# A nanobody against a bacterial HEPN domain protein

How does a binder grip a surface where short alanines and greasy side chains sit beside charges and exposed backbone? That is the problem posed by this site, a patch of helices and loops on a bacterial RiboL-PSP-HEPN domain-containing protein. All structures and binding outcomes here come from computation, not measurement.

Target: MSPTSEDLEDFHDKVKKMDLVLSKLGTTEVNRSEILTGLASLAKDWLRVASELRNTADGYLPSLDPYDKAMAEVLSLTKQRTRVSTFRARLKPFVGNLLDDVVVPLMRFEGSPSQAAARQLQELFATSVSQEEMAYVQEAARCSSVHAHRAAIIMLWAAGVARLHNQIQLVGFAAFNAAAAAASAKKGAPYNRITKGLTVNSVAELQRSRDADILAVGMELWLYDLQAFEEQDRLLSIRNSAAHPGMFMPVALDVRQFAEKLRRYIFDLVK

Starting nanobody: EVQLVESGGGLVQAGGSLRLSCVASGIAVSNIGAAWYRQPPGNERDWVATITPGGTLYADSVKGRFTVSRDNAKNTLYLQMNSLEPEDTATYYCWDMWRNIWGQGTLVTVSS

Numbering runs sequentially along each chain, not by an antibody scheme. At the start, the binder's framework residue Tyr37 hydrogen-bonds to the backbone of target Val171, and its Trp47 lies across target Ala174, Ala175 and Ala178. The binding loops CDR2 and CDR3 supply the other contacts. Each variant makes one replacement in the baseline, the best design so far, and is compared with it.

1. Binder Trp95, in CDR3, rests against target Val171. In which direction does Trp95Glu shift affinity? Prediction: sharply downward. No reliable bound arrangement emerges, so there are no new contacts to read. A carboxylate is probably costly to shield from water beside a nonpolar valine. Trp95 stays.

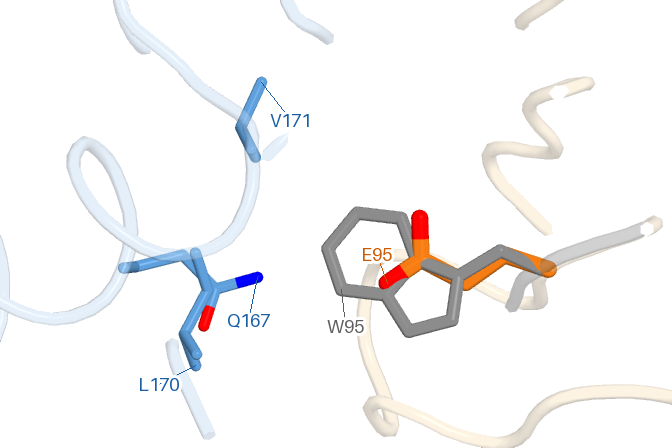
Trp95Glu overlaid on the baseline's pose near target Gln167, Leu170 and Val171, with the old side chain gray, the new one orange and target residues blue. Each close-up shows one of several predicted models, with close polar atoms joined by dashes; the text goes by what most predictions agree on, which may be fewer bonds.

2. Binder Asn100, also in CDR3, just grazes target Leu170. Which way does binding move with Asn100Asp? Prediction: far downward. The variant cannot be placed on the target with confidence. The two side chains are nearly the same shape, so the likely culprit is the new charge next to a leucine. Asn100 is retained.

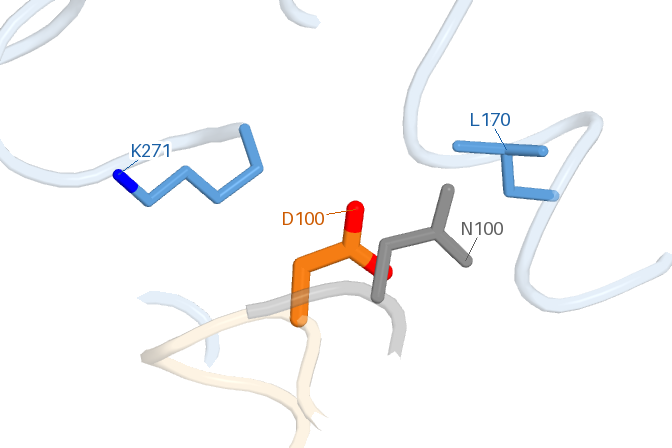
Asn100Asp, with target Leu170 and Lys271.

3. In CDR3, binder Met97 makes a backbone hydrogen bond to target Gln167. Does binding go down after Met97Tyr? Prediction: no, it goes up. Tyr97 lies against target Leu221 and Leu223 and hydrogen-bonds to the Leu221 backbone, in place of the Gln167 bond. Tyrosine plausibly suits this spot by offering a ring to the leucines and a hydroxyl to the backbone. This variant becomes the baseline.

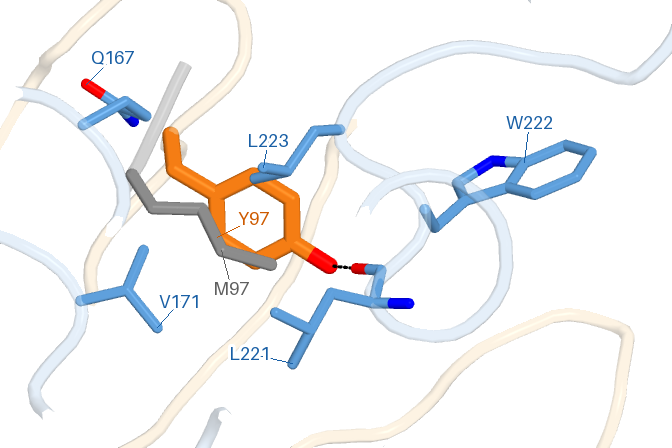
Met97Tyr, with target Gln167, Val171, Leu221, Trp222 and Leu223.

4. Binder Thr52, in CDR2, sits against target Trp222. Would Thr52Asp make the complex more or less stable? Prediction: much less stable. No dependable pose is found. Aspartate removes a methyl group and puts a negative charge near both the tryptophan ring and target Glu220, and either change could hurt. The baseline keeps Thr52.

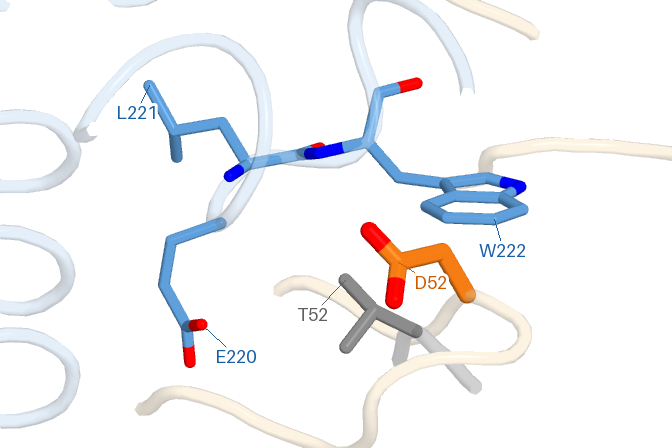
Thr52Asp overlaid on the baseline's pose, with target Glu220, Leu221 and Trp222.

5. Thr52Tyr gives the same binder position, beside target Trp222, an aromatic ring. Where does affinity head? Prediction: steeply downward. Again the binding geometry is uncertain. Aromatic rings can stack well, but there may be no room for one where threonine fits. The replacement is dropped.

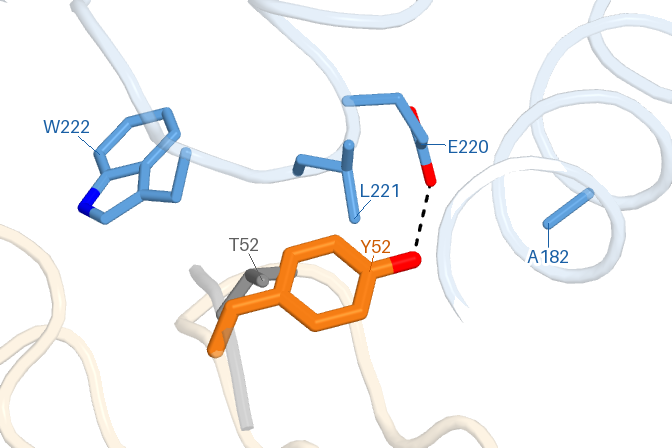
Thr52Tyr, with target Ala182, Glu220, Leu221 and Trp222.

6. Binder Trp95 now touches both Leu170 and Val171 on the target. Which direction does binding take with Trp95Leu? Prediction: downward. Leu95 has no consistent contact with the target. Binder Tyr97 gains a backbone hydrogen bond to target Gln167 and binder Asn100 settles against Leu170, but these evidently do not compensate. Being hydrophobic seems insufficient here, and leucine's branched shape may fit poorly. Trp95 remains.

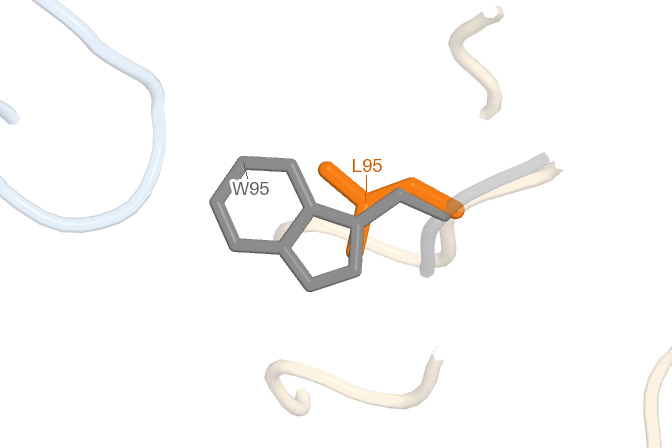
Trp95Leu, with the baseline binder overlaid on the variant's pose and no target residues drawn.

7. Binder Leu57, in CDR2, leans on target Ala179. Does Leu57His weaken binding? Prediction: yes, greatly. Yet His57 keeps the Ala179 contact and also touches and hydrogen-bonds to target Glu220, while binder Tyr97 gains a backbone hydrogen bond to target Gln167. These contacts do not explain the loss. Perhaps burying a polar ring against alanine costs more than the bonds repay. Leu57 is kept.

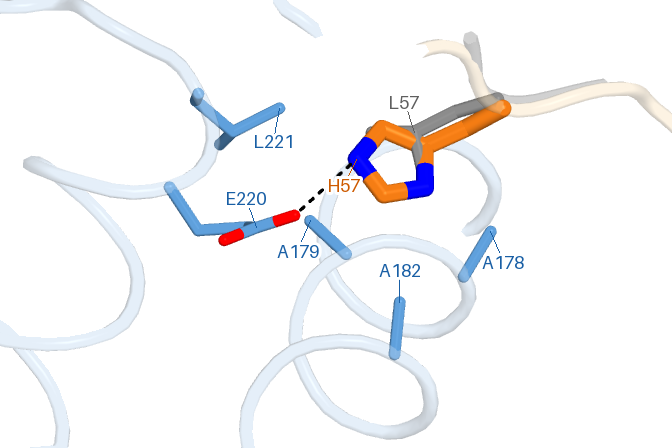
Leu57His, with target Ala178, Ala179, Ala182, Glu220 and Leu221.

8. Binder Asn100 has no persistent target contact in the current baseline. Is the complex more or less stable with Asn100Phe? Prediction: more stable. Phe100 reaches target Leu170 and Lys271, and binder Thr52 picks up target Leu221. The ring probably helps by covering nonpolar surface, which lysine also offers along its hydrocarbon stem. Phe100 joins Tyr97 in the baseline.

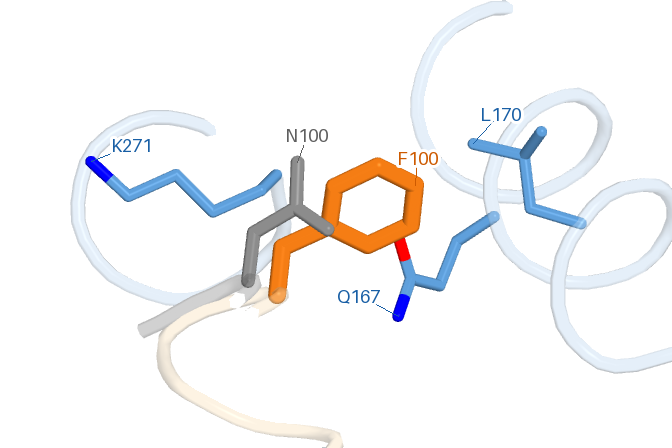
Asn100Phe, with target Gln167, Leu170 and Lys271.

9. With binder Phe100 bridging target Leu170 and Lys271, how does Phe100Leu shift affinity? Prediction: downward. Leu100 still meets Lys271 but loses Leu170, and binder Thr52 lets go of target Leu221. The smaller side chain seems unable to span the same surface. Phe100 stays in place.

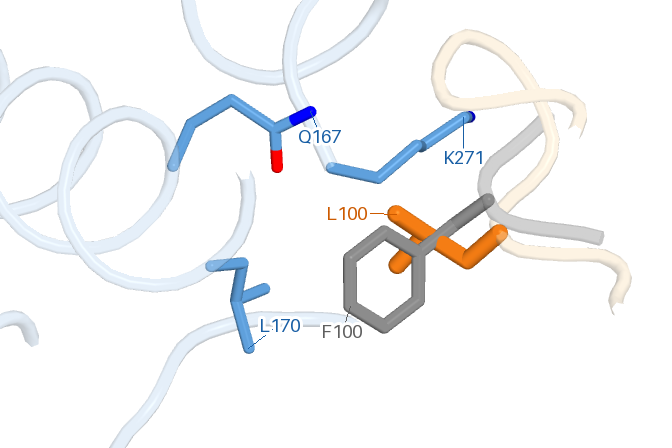
Phe100Leu, with target Gln167, Leu170 and Lys271.

10. Binder Thr52 now nestles against target Leu221 and Trp222. Which way does Thr52Ser move binding? Prediction: down. Ser52 holds on to Trp222 alone. Serine keeps the hydroxyl but lacks the methyl group, which suggests that the methyl provides useful packing. Together with the aspartate and tyrosine results, this points to a snug space, and Thr52 is retained.

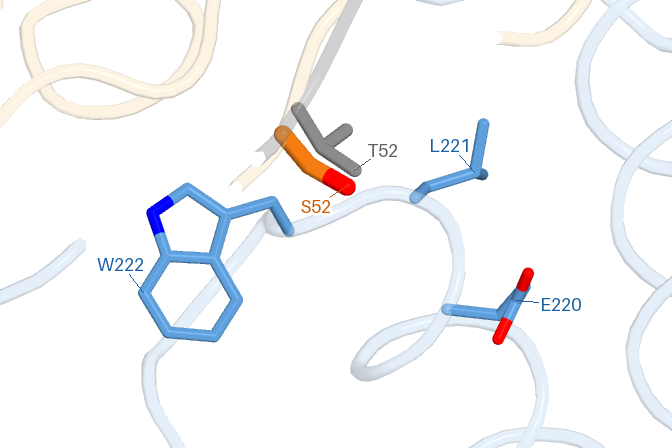
Thr52Ser, with target Glu220, Leu221 and Trp222.

11. Binder Leu57 covers target Ala178 and Ala179 in this baseline. Is binding lower after Leu57Ile? Prediction: yes, much lower. The variant yields no trustworthy pose, so contacts offer no explanation. Isoleucine has the same atoms as leucine but branches closer to the backbone, which might crowd the helix or disturb CDR2. The baseline is unchanged.

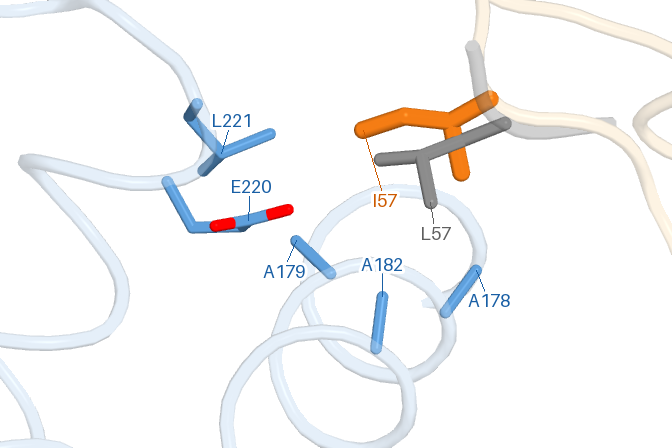
Leu57Ile, with target Ala178, Ala179, Ala182, Glu220 and Leu221.

12. Binder Arg99, in CDR3, makes no lasting contact with the target. Would the complex gain or lose stability with Arg99Trp? Prediction: it gains. Trp99 lies against target Lys271, while binder Phe100 gives up that contact. The broad ring may cover the lysine well, and removing arginine may also relieve repulsion between positive charges. This variant cannot separate the two effects. Trp99 is carried forward.

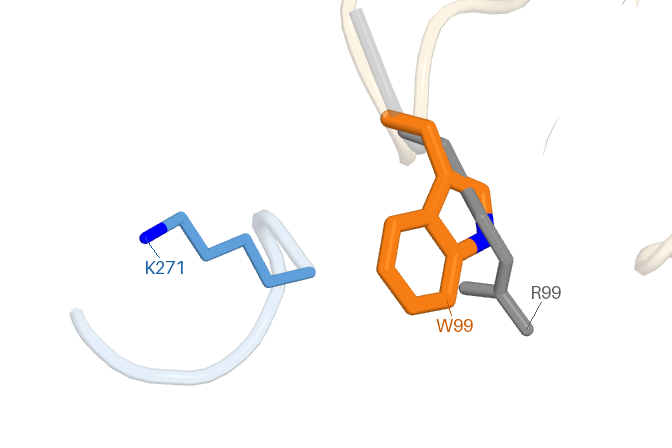
Arg99Trp, with target Lys271.

13. Binder Leu57 is now in contact with target Ala179 only. In which direction does Leu57Phe shift affinity? Prediction: neither; it is about unchanged. Phe57 spreads over target Ala178, Ala179, Ala182 and Glu220, so a wider footprint need not be a better one. Like leucine, phenylalanine is nonpolar and unbranched at its first side-chain carbon, which may be why it is tolerated where histidine and isoleucine are not. Leu57 stays.

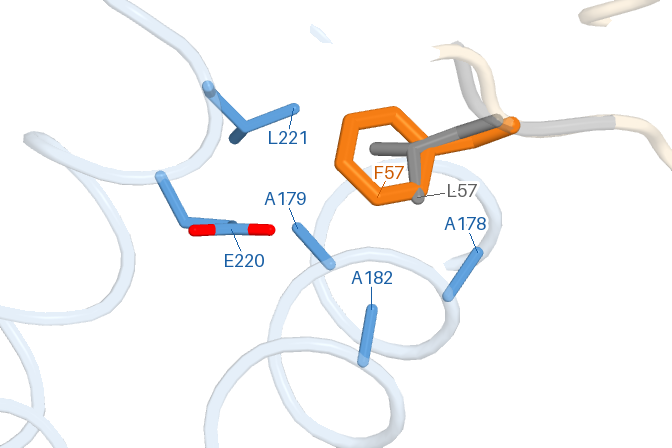
Leu57Phe, with target Ala178, Ala179, Ala182, Glu220 and Leu221.

14. Binder Trp95 still presses on target Leu170 and Val171. Which way does binding go with Trp95Met? Prediction: upward. Met95 only brushes those two residues, but its neighbors adjust: binder Phe100 gains target Val171, and binder Trp98 trades target Leu223 for Leu269. A slim, flexible, nonpolar chain may let CDR3 settle in a way that charged glutamate and branched leucine do not, although those were tested in earlier baselines. Met95 is adopted.

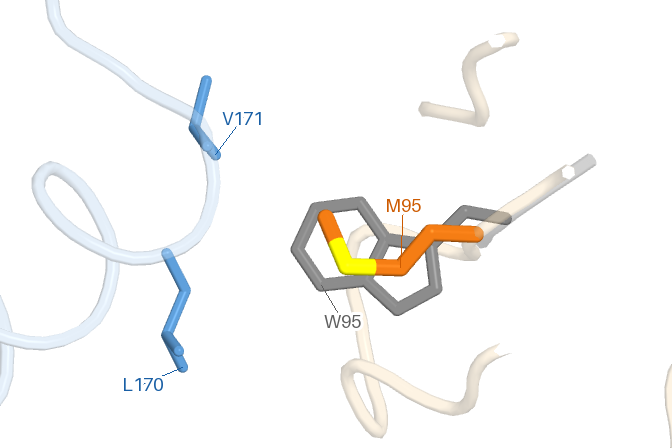
Trp95Met, with target Leu170 and Val171.

15. Binder Tyr97 is surrounded by target Val171, Leu221 and Leu223. Does binding drop with Tyr97Val? Prediction: yes, severely. Val97 merely skims target Leu221, Trp222 and Leu223. Binder Trp98 gains Trp222 but loses Leu269, while binder Thr52 loses Leu221 and binder Leu57 loses Ala178. Valine is probably too short to fill the space, and the wider losses suggest that tyrosine helps seat both loops. Tyr97 is kept.

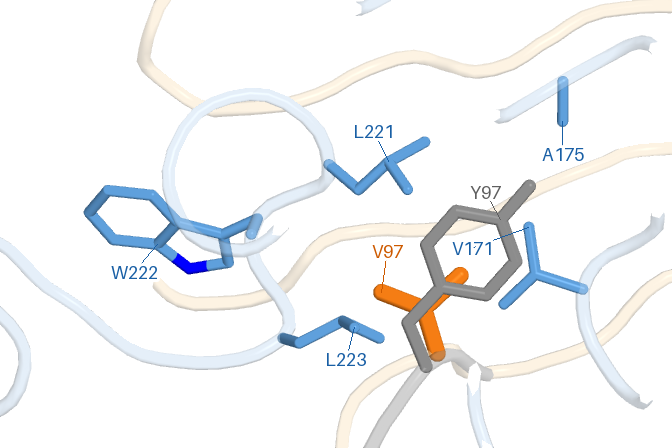
Tyr97Val, with target Val171, Ala175, Leu221, Trp222 and Leu223.

The best design overall is variant 14, which carries Trp95Met, Met97Tyr, Arg99Trp and Asn100Phe, all in CDR3. It is predicted to bind far better than the starting nanobody, and its interface is modelled with confidence.

Final nanobody: EVQLVESGGGLVQAGGSLRLSCVASGIAVSNIGAAWYRQPPGNERDWVATITPGGTLYADSVKGRFTVSRDNAKNTLYLQMNSLEPEDTATYYCMDYWWFIWGQGTLVTVSS

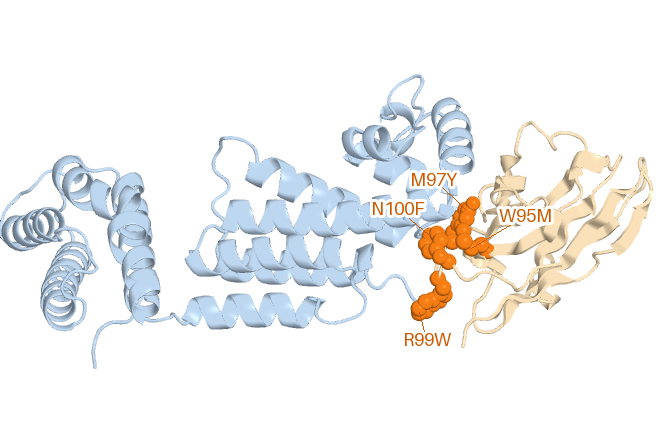
The whole final complex, with the target pale blue, the binder pale orange and side chains that differ from the start as orange spheres.

So what does this target want? The predictions favor a run of aromatic side chains in the binder's CDR3. Tyr97 fits among target Val171, Leu221 and Leu223, and Phe100 covers Gln167, Leu170 and Val171. Trp98 meets Tyr224, Leu269, Val270 and Lys271, while Trp99 ends up against Val270. At binder position 95, flexible methionine is preferred, apparently for what it allows its neighbors to do.

In CDR2, the predictions favor a close fit: compact threonine at binder position 52 against target Leu221 and Trp222, and leucine or phenylalanine at 57 over Ala178 and Ala179. Binder Tyr37, Trp47 and Pro53 keep their contacts with Val171, the helical alanines and Trp222, respectively, but like Trp98 they are never varied, so their preferences are untested.

The predictions argue against negative charge at binder positions 52, 95 and 100, tyrosine or serine at 52, histidine or isoleucine at 57, leucine at 95, and shrinking the rings at 97 or 100 to valine or leucine, respectively. Across this site, well-fitted nonpolar surface appears to matter more than simply adding contacts or hydrogen bonds.